The binder covers a long, mostly helical face of a tetratricopeptide repeat protein from the Sinorhizobium/Ensifer group, a surface where hydrophobic patches lie among charged side chains. Both the complexes and the binding outcomes described here come from computation, not measurement.

Target sequence: MGEQGDTATEFSLNQKAAAAGNILAAYNLAVSYRDGMGTPVNGKLAIEWFERASLAGDDVAAFNLAVILDEGKLVAEDNGRAAKFYRLAADRGNVDAMVNLGLMLENGEGTAKDLPAARAMFRKAANEGDAFAGKKLAELTADETFQTAMLGKTSRIIK

Starting binder, a 65-residue minibinder with three helices: MKFNGKEIRLRALKRELRKAIKQYEELKKLKKEDPELYEEISKIQSFKSLKERIEFTIKEIKKLE

Here is the predicted structure of the unmutated complex.
């Protein structure tokens, strides 16, 4: 059982532990199905096991589930469900989920476009030290002012 | 474990790049057509600040690609 077949051995161990209710093993099993580690790739089973770990409070599992749904590579893209699981992960303190939900709200992906809500998510992530979120917050403020001023120009030109 | 949110961020950065370039061109047009309004807007979004946003965004895209 040495180095050769290590992923197959690990997969088998995670299957047994997950069946016994081990949440870390459920997470690892989901990763194995997502990446084809010791088992063929299976997007449906990856989602099911990530969802099990997510229900147990694992914010990283909720985040990874949302990524699978957002990408549409292992399963059909479902941005609506992706946004919901990003929100679940964000509510549990997952900073990457705060950022990704903010981006979806900013652009109306899987949810209605909602700039105030996007700003709130970016502010929350920035308060946790996320530099990307801090820059998004500044950009949204500058963009809003720019758009308002340009709309005033357009209103003057287009009666 | 790899950072699994890379694609949504890359998509967002490419969208930001297009937006910043568009704002730069709009600001350039505004400077010709309405210099008074240009001076007001440039206090918030100058050519310098837009160039910095574009350069930063390109750098971030390269990190993820």
């Amino acid at each position: 059982m040495g180095e050769q077949g290590d992923t197959a051995t690990e997969f088998s161990l995670n299957q047994k532990a997950a069946a016994a209710g081990n949440i870390l093993a459920a997470y690892n099993l989901a990763v194995s199905y997502r990446d084809g580690m010791g088992t063929p790739v299976n997007g449906k089973l990856a989602i099911e096991w990530f969802e099990r770990a997510s229900l147990a409070g694992d914010d990283v599992a909720a985040f990874n589930l949302a990524v699978i749904l957002d990408e549409g590579k292992l399963v059909a893209e479902d941005n609506g469900r992706a946004a919901k699981f990003y929100r679940l992960a964000a509510d549990r303190g997952n900073v990457d989920a705060m950022v990704n939900l903010g981006l979806m709200l900013e652009n109306g992906e899987g949810t209605a476009k909602d700039l105030p809500a996007a700003r709130a998510m970016f502010r929350k992530a920035a308060n946790e030290g996320d530099a990307f979120a801090g820059k998004k917050l500044a950009e949204l403020t500058a963009d809003e002012t720019f758009q308002t001023a340009m709309l005033g120009k357009t209103s003057r030109i287009i009666k | 474990m790899k950072f699994n949110g890379k694609e949504i961020r890359l998509r967002a950065l490419k969208r930001e790049l297009r937006k910043a370039i568009k704002q730069y061109e709009e600001l350039k047009k505004l400077k010709k057509e309405d210099p008074e309004l240009y001076e007001e807007i440039s206090k918030i979004q100058s050519f310098k600040s837009l160039k910095e946003r574009i350069e930063f965004t390109i750098k971030e895209i390269k990190k993820l690609e």

Each step is compared with the parent, the best design so far. Replaced residues always belong to the binder, and the partners they touch to the target.

## Step 1: Positions 3 and 41

Aspartate goes in place of Phe3, a loop residue grazing target Phe63, and valine in place of Ile41, which lies in helix 2 against Phe146, Ala149 and Met150. The modelled interface is essentially unchanged, and the parent stays. Asp3 finds no lasting partner, while Val41 keeps the same neighbours, suggesting that this hydrophobic patch tolerates a smaller branched side chain.

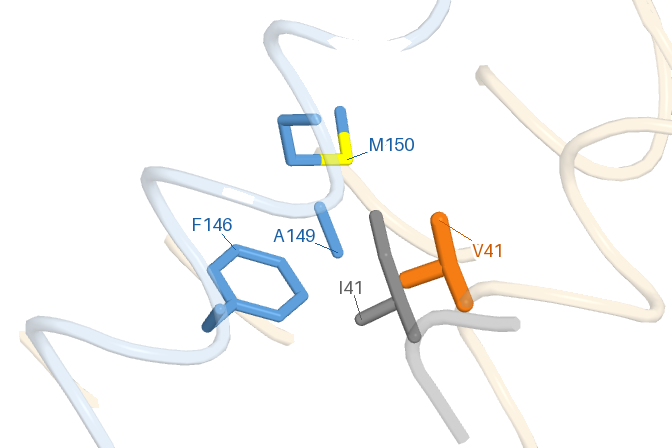
Valine in place of Ile41 beside target Phe146, Ala149 and Met150, with the old side chain gray, the new one orange and the target blue. Only one of the repeated predictions is pictured each time, with dashes for its possible hydrogen bonds; a bond that most other predictions lack is treated as absent in the text.

## Step 2: Positions 1 and 53

This variant has tyrosine in place of Met1, which brushes target Arg34, and aspartate in place of Arg53, which in helix 3 rests on Glu139 and pairs with Asp143. It is expected to be a much weaker binder and has no reliable placement. Aspartate facing an acidic patch is a plausible cause.

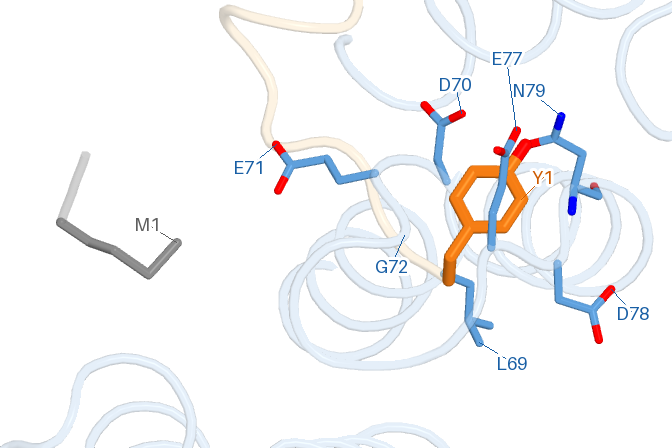
Tyrosine in place of Met1, overlaid on the parent's pose near target Asp70, Glu71 and Asn79.

## Step 3: Positions 3, 4, 41 and 45

Lysine in place of Phe3 and arginine in place of Asn4 alter a loop that skims target Phe63. Tyrosine in place of Ile41 and phenylalanine in place of Gln45 alter residues touching Phe146. The modelled interface deteriorates sharply. The binding arrangement is uncertain, though the added rings may crowd the hydrophobic patch.

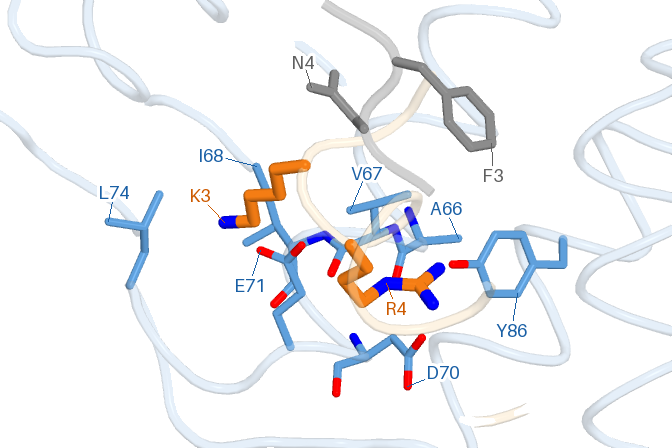
Arginine in place of Asn4 and lysine in place of Phe3, overlaid on the parent's pose near target Val67, Asp70 and Glu71.

## Step 4: Positions 4 and 30

Aspartate comes in place of Asn4, lightly touching target Phe63, Val67 and Glu71, and phenylalanine in place of Leu30, which leans from helix 1 onto Lys153. A far weaker binder is expected. No dependable complex emerges; repulsion between Asp4 and Glu71 is one possibility.

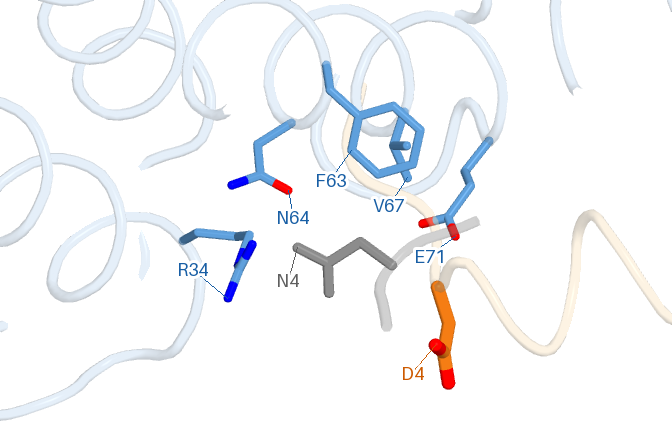
Aspartate in place of Asn4, overlaid on the parent's pose near target Phe63, Val67 and Glu71.

## Step 5: Positions 1 and 56

Tyrosine in place of Met1, near target Arg34, now accompanies arginine in place of Phe56, whose ring in helix 3 lies against Lys135. The modelled interface deteriorates, leaving the binder's position unclear. Arginine may be repelled by the lysine that the ring covered.

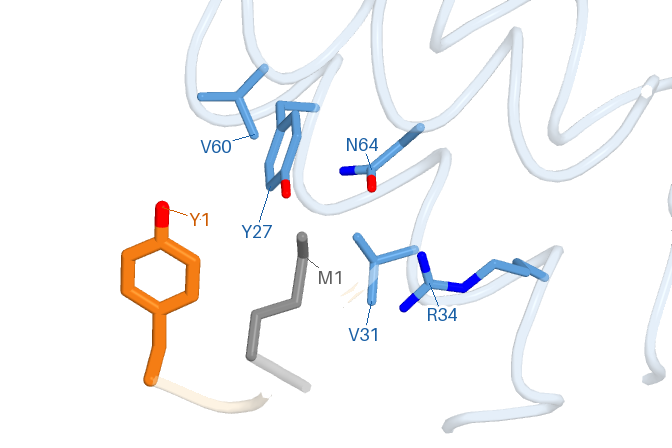
Tyrosine in place of Met1, overlaid on the parent's pose near target Tyr27, Val31 and Arg34.

## Step 6: Positions 4 and 16

The replacements are glutamate in place of Asn4, near target Glu71, and arginine in place of Glu16, which sits in helix 1 close to the like charges of Glu139 and Asp143. The variant is expected to be a weaker binder and cannot be placed reliably. Arginine might suit those acids, but target Lys136 is also nearby, and Glu4 could be responsible instead.

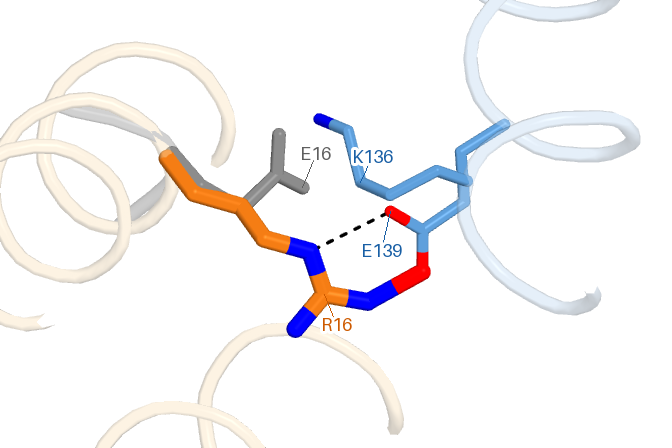
Arginine in place of Glu16, with target Lys136 and Glu139.

## Step 7: Positions 12, 15, 37 and 53

Helix 1 receives leucine in place of Ala12, against target Leu103, and tyrosine in place of Arg15, which binds Asn107 and Glu109. Tyrosine also goes in place of Leu37, against Lys153, and asparagine in place of Arg53, beside Glu139 and Asp143. The modelled interface deteriorates greatly, with no trustworthy arrangement. Removing positive charges that paired with target acids probably contributes.

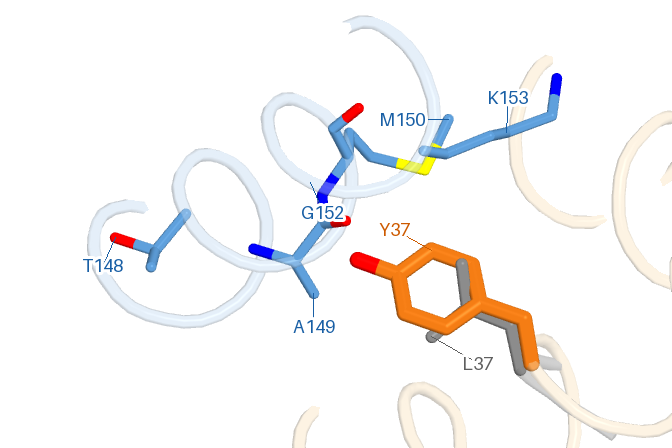
Tyrosine in place of Leu37, overlaid on the parent's pose near target Ala149, Met150 and Lys153.

## Step 8: Positions 16 and 20

Helix 1 takes glutamine in place of Glu16, beside target Glu139 and Asp143, and isoleucine in place of Ala20, which has no stable partner. The modelled interface improves, and this variant becomes the parent. Gln16 hydrogen-bonds to Lys136 while still resting on Glu139, which Ile20 just reaches. A neutral amide likely relieves repulsion, although the replacements are not tested separately.

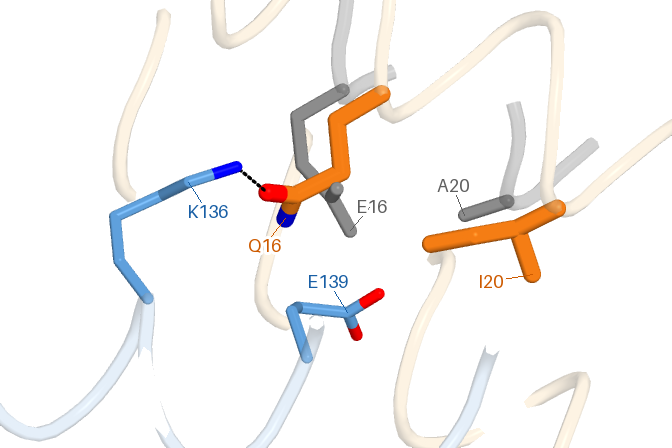
Glutamine in place of Glu16 and isoleucine in place of Ala20, with target Lys136 and Glu139.

## Step 9: Positions 9 and 60

Glycine goes in place of Arg9, which in helix 1 pairs with target Asp96, hydrogen-bonds to Asn100 and lies across Val99, Leu103 and Phe132. Aspartate goes in place of Glu60, the helix 3 partner of Lys135. The result is expected to be a much weaker binder. Asp60 keeps its salt bridge, but Gly9 merely grazes Leu103, so losing arginine's charge and long stem is the likelier cause.

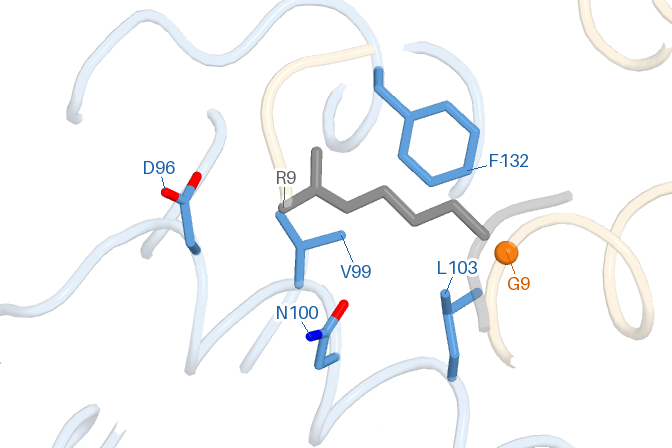
Glycine in place of Arg9, with target Asp96, Val99, Asn100, Leu103 and Phe132.

## Step 10: Positions 4 and 16

Arginine in place of Asn4, which skims target Phe63 and Val67, joins histidine in place of Gln16, the partner of Lys136. The modelled interface deteriorates. Arg4 lies against the similarly charged Arg34, and His16 hydrogen-bonds to Glu139 instead of Lys136. Binder Ile8 and Arg9 also lose some packing, so either replacement may be unsettling helix 1.

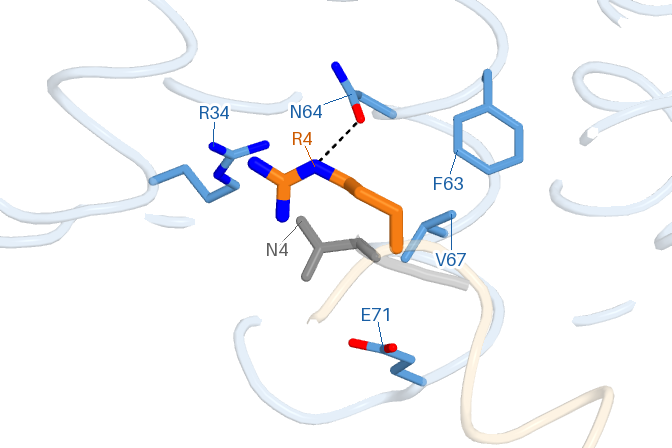
Arginine in place of Asn4, with target Arg34, Phe63 and Val67.

## Step 11: Positions 4 and 15

Here isoleucine stands in place of Asn4, still near target Phe63 and Val67, and lysine in place of Arg15, which touches Asn107 and pairs with Glu109. This design is expected to be a stronger binder and becomes the parent. Lys15 preserves the salt bridge, the Ile4 backbone hydrogen-bonds to Asn100, and binder Phe3 settles on Asn64 and Val67. A better-seated loop may explain the gain.

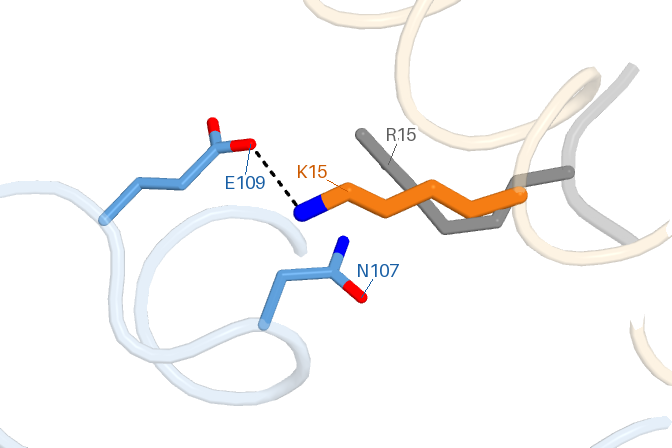
Lysine in place of Arg15, with target Asn107 and Glu109.

## Step 12: Positions 3, 37, 41 and 45

Aspartate goes in place of Phe3, now against target Arg34, Asn64 and Val67, and histidine in place of Leu37, which brushes Ser155. They come with valine in place of Ile41, on Ala149 and Met150, and methionine in place of loop residue Gln45, on Phe146. The modelled interface improves, and all four pass into the new parent.

His37 hydrogen-bonds to the Ala149 backbone and rests on Met150 and Lys153, while flexible Met45 spreads across Ala142, Thr145 and Phe146. Val41 keeps its contacts, and Asp3 approaches the like charge of Glu71. Since those two made little difference in step 1, His37 and Met45 are the likelier contributors.

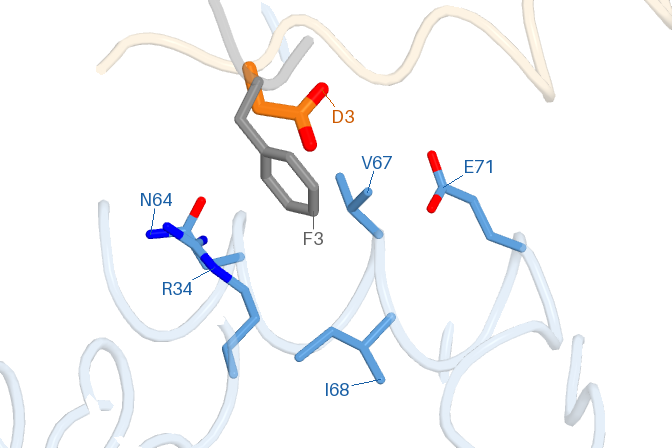
Aspartate in place of Phe3, with target Arg34, Asn64, Val67 and Glu71.

## Step 13: Positions 9, 12, 40 and 60

Valine in place of Arg9 and threonine in place of Ala12 change residues lying on target Leu103. Lysine in place of Glu40 and aspartate in place of Glu60 change the partners of Arg156 and Lys135, respectively. Expect a far weaker binder from this model, which has no settled placement. Valine cannot reproduce arginine's polar bonds, and Lys40 may repel Arg156.

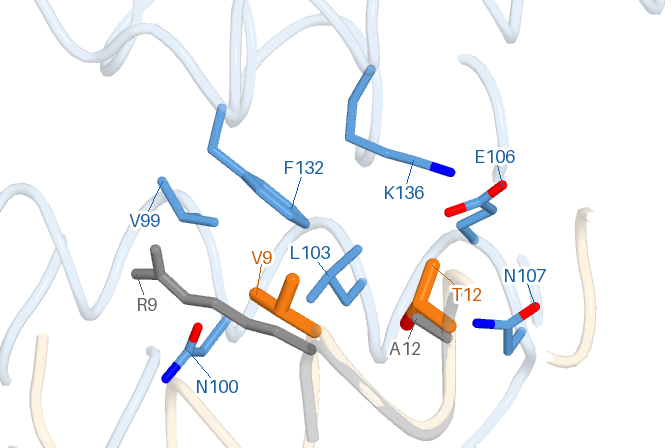
Valine in place of Arg9 and threonine in place of Ala12, overlaid on the parent's pose near target Val99, Leu103 and Phe132.

## Step 14: Positions 3 and 53

Proline goes in place of Asp3, near target Glu71, and lysine in place of Arg53, which now pairs with Glu139 and touches Ala142. The modelled interface deteriorates markedly. Pro3 makes only glancing contacts, and Lys53 keeps the salt bridge but leaves Ala142. These small shifts do not readily explain so large a loss.

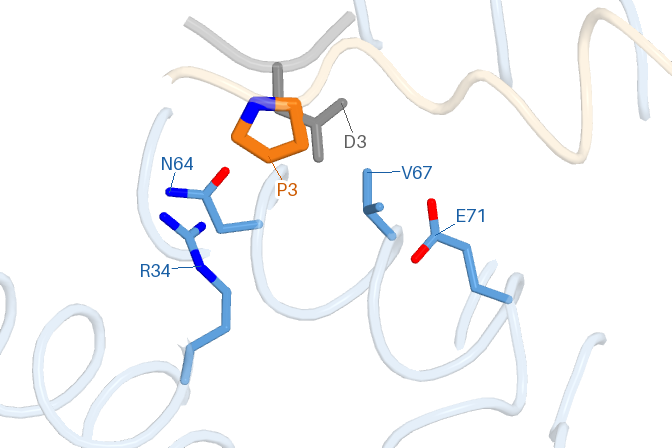
Proline in place of Asp3, with target Arg34, Asn64, Val67 and Glu71.

## Step 15: Positions 8, 34, 40 and 41

Leucine comes in place of Ile8, which nestles from helix 1 against target Asn100, Leu103 and Met104, and phenylalanine in place of Asp34, the loop partner of Lys153. Helix 2 takes proline in place of Glu40, paired with Arg156, and lysine in place of Val41, on Ala149 and Met150. A much weaker binder is expected, and its position is unresolved. Lost salt bridges, a disrupted helix and charge on a hydrophobic patch could each contribute.

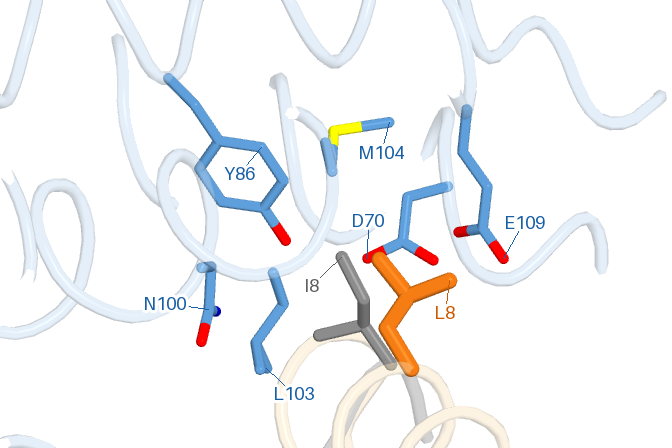
Leucine in place of Ile8, overlaid on the parent's pose near target Asn100, Leu103 and Met104.

## Step 16: Positions 3 and 11

Isoleucine in place of Asp3, near target Glu71, accompanies lysine in place of Arg11, which reaches from helix 1 to Glu109. The modelled interface holds about level, so the parent remains. Ile3 touches Arg34 and Val67, and Lys11 retains the salt bridge. Either positive side chain seems adequate at position 11.

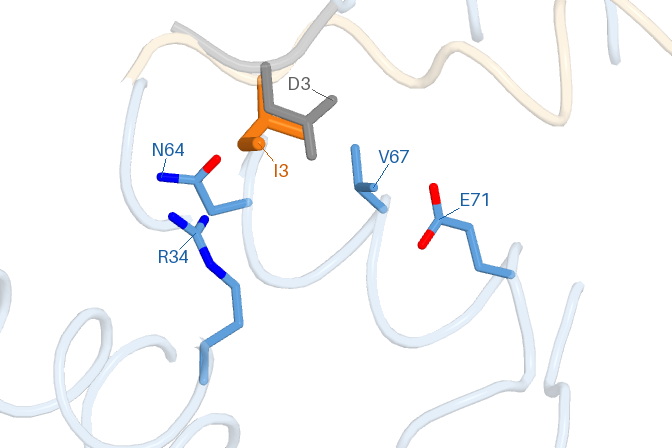
Isoleucine in place of Asp3, with target Arg34, Val67 and Glu71.

## Step 17: Positions 8, 15, 34 and 53

Glutamate goes in place of Ile8, against target Leu103 and Met104, and in place of Asp34, paired with Lys153. Proline in place of Lys15 and glutamine in place of Arg53 change the partners of Glu109 and Glu139, respectively. The modelled interface deteriorates severely, yielding no reliable complex. Buried charge, proline within helix 1 and lost salt bridges are all plausible causes.

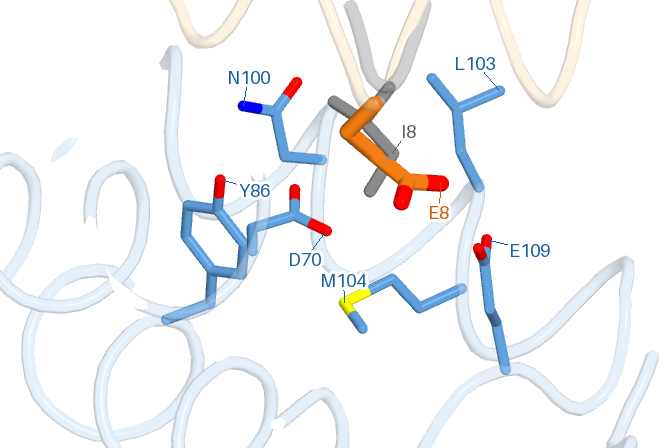
Glutamate in place of Ile8, with target Asn100, Leu103 and Met104.

## The resulting design

The best design comes from step 12 and carries Asp3, Ile4, Lys15, Gln16, Ile20, His37, Val41 and Met45. It is expected to be a much stronger binder than the start, and its interface is modelled with confidence.

Final sequence: MKDIGKEIRLRALKKQLRKIIKQYEELKKLKKEDPEHYEEVSKIMSFKSLKERIEFTIKEIKKLE

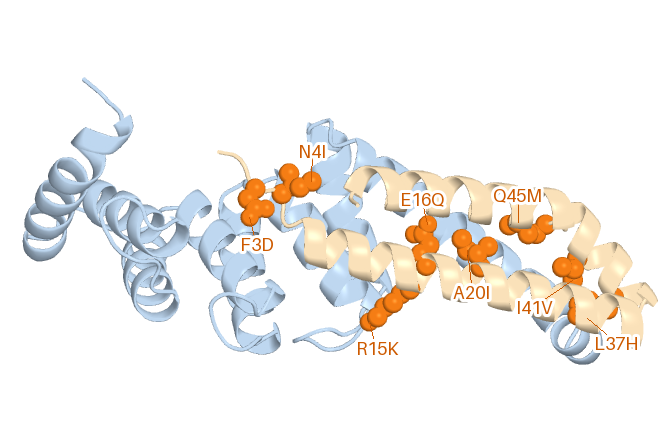
The final complex, with the target pale blue, the binder pale orange and side chains that differ from the start as orange spheres.

Because the replacements came in groups, preferences at single positions remain inferences. The predictions favor covering two hydrophobic patches. Binder Ile8, Ala12 and the stem of Arg9 meet the one around target Leu103. Compact Val41 and flexible Met45 cover the one formed by Phe146, Ala149 and Met150, with His37 hydrogen-bonding at its edge.

Around these patches, the models favor matched charges: binder Arg9 for target Asp96, arginine or lysine at 11 and 15 for Glu109, Arg53 for Glu139, and acids at 34, 40 and 60 for Lys153, Arg156 and Lys135. Neutral glutamine suits position 16, between target Lys136 and Glu139. Isoleucine suits position 4, while position 3 accepts phenylalanine, aspartate or isoleucine.

The predictions argue against replacing Arg9 or Arg53, putting charge at positions 4, 8 or 41, adding a large ring at 41, or introducing proline into the contacting helices.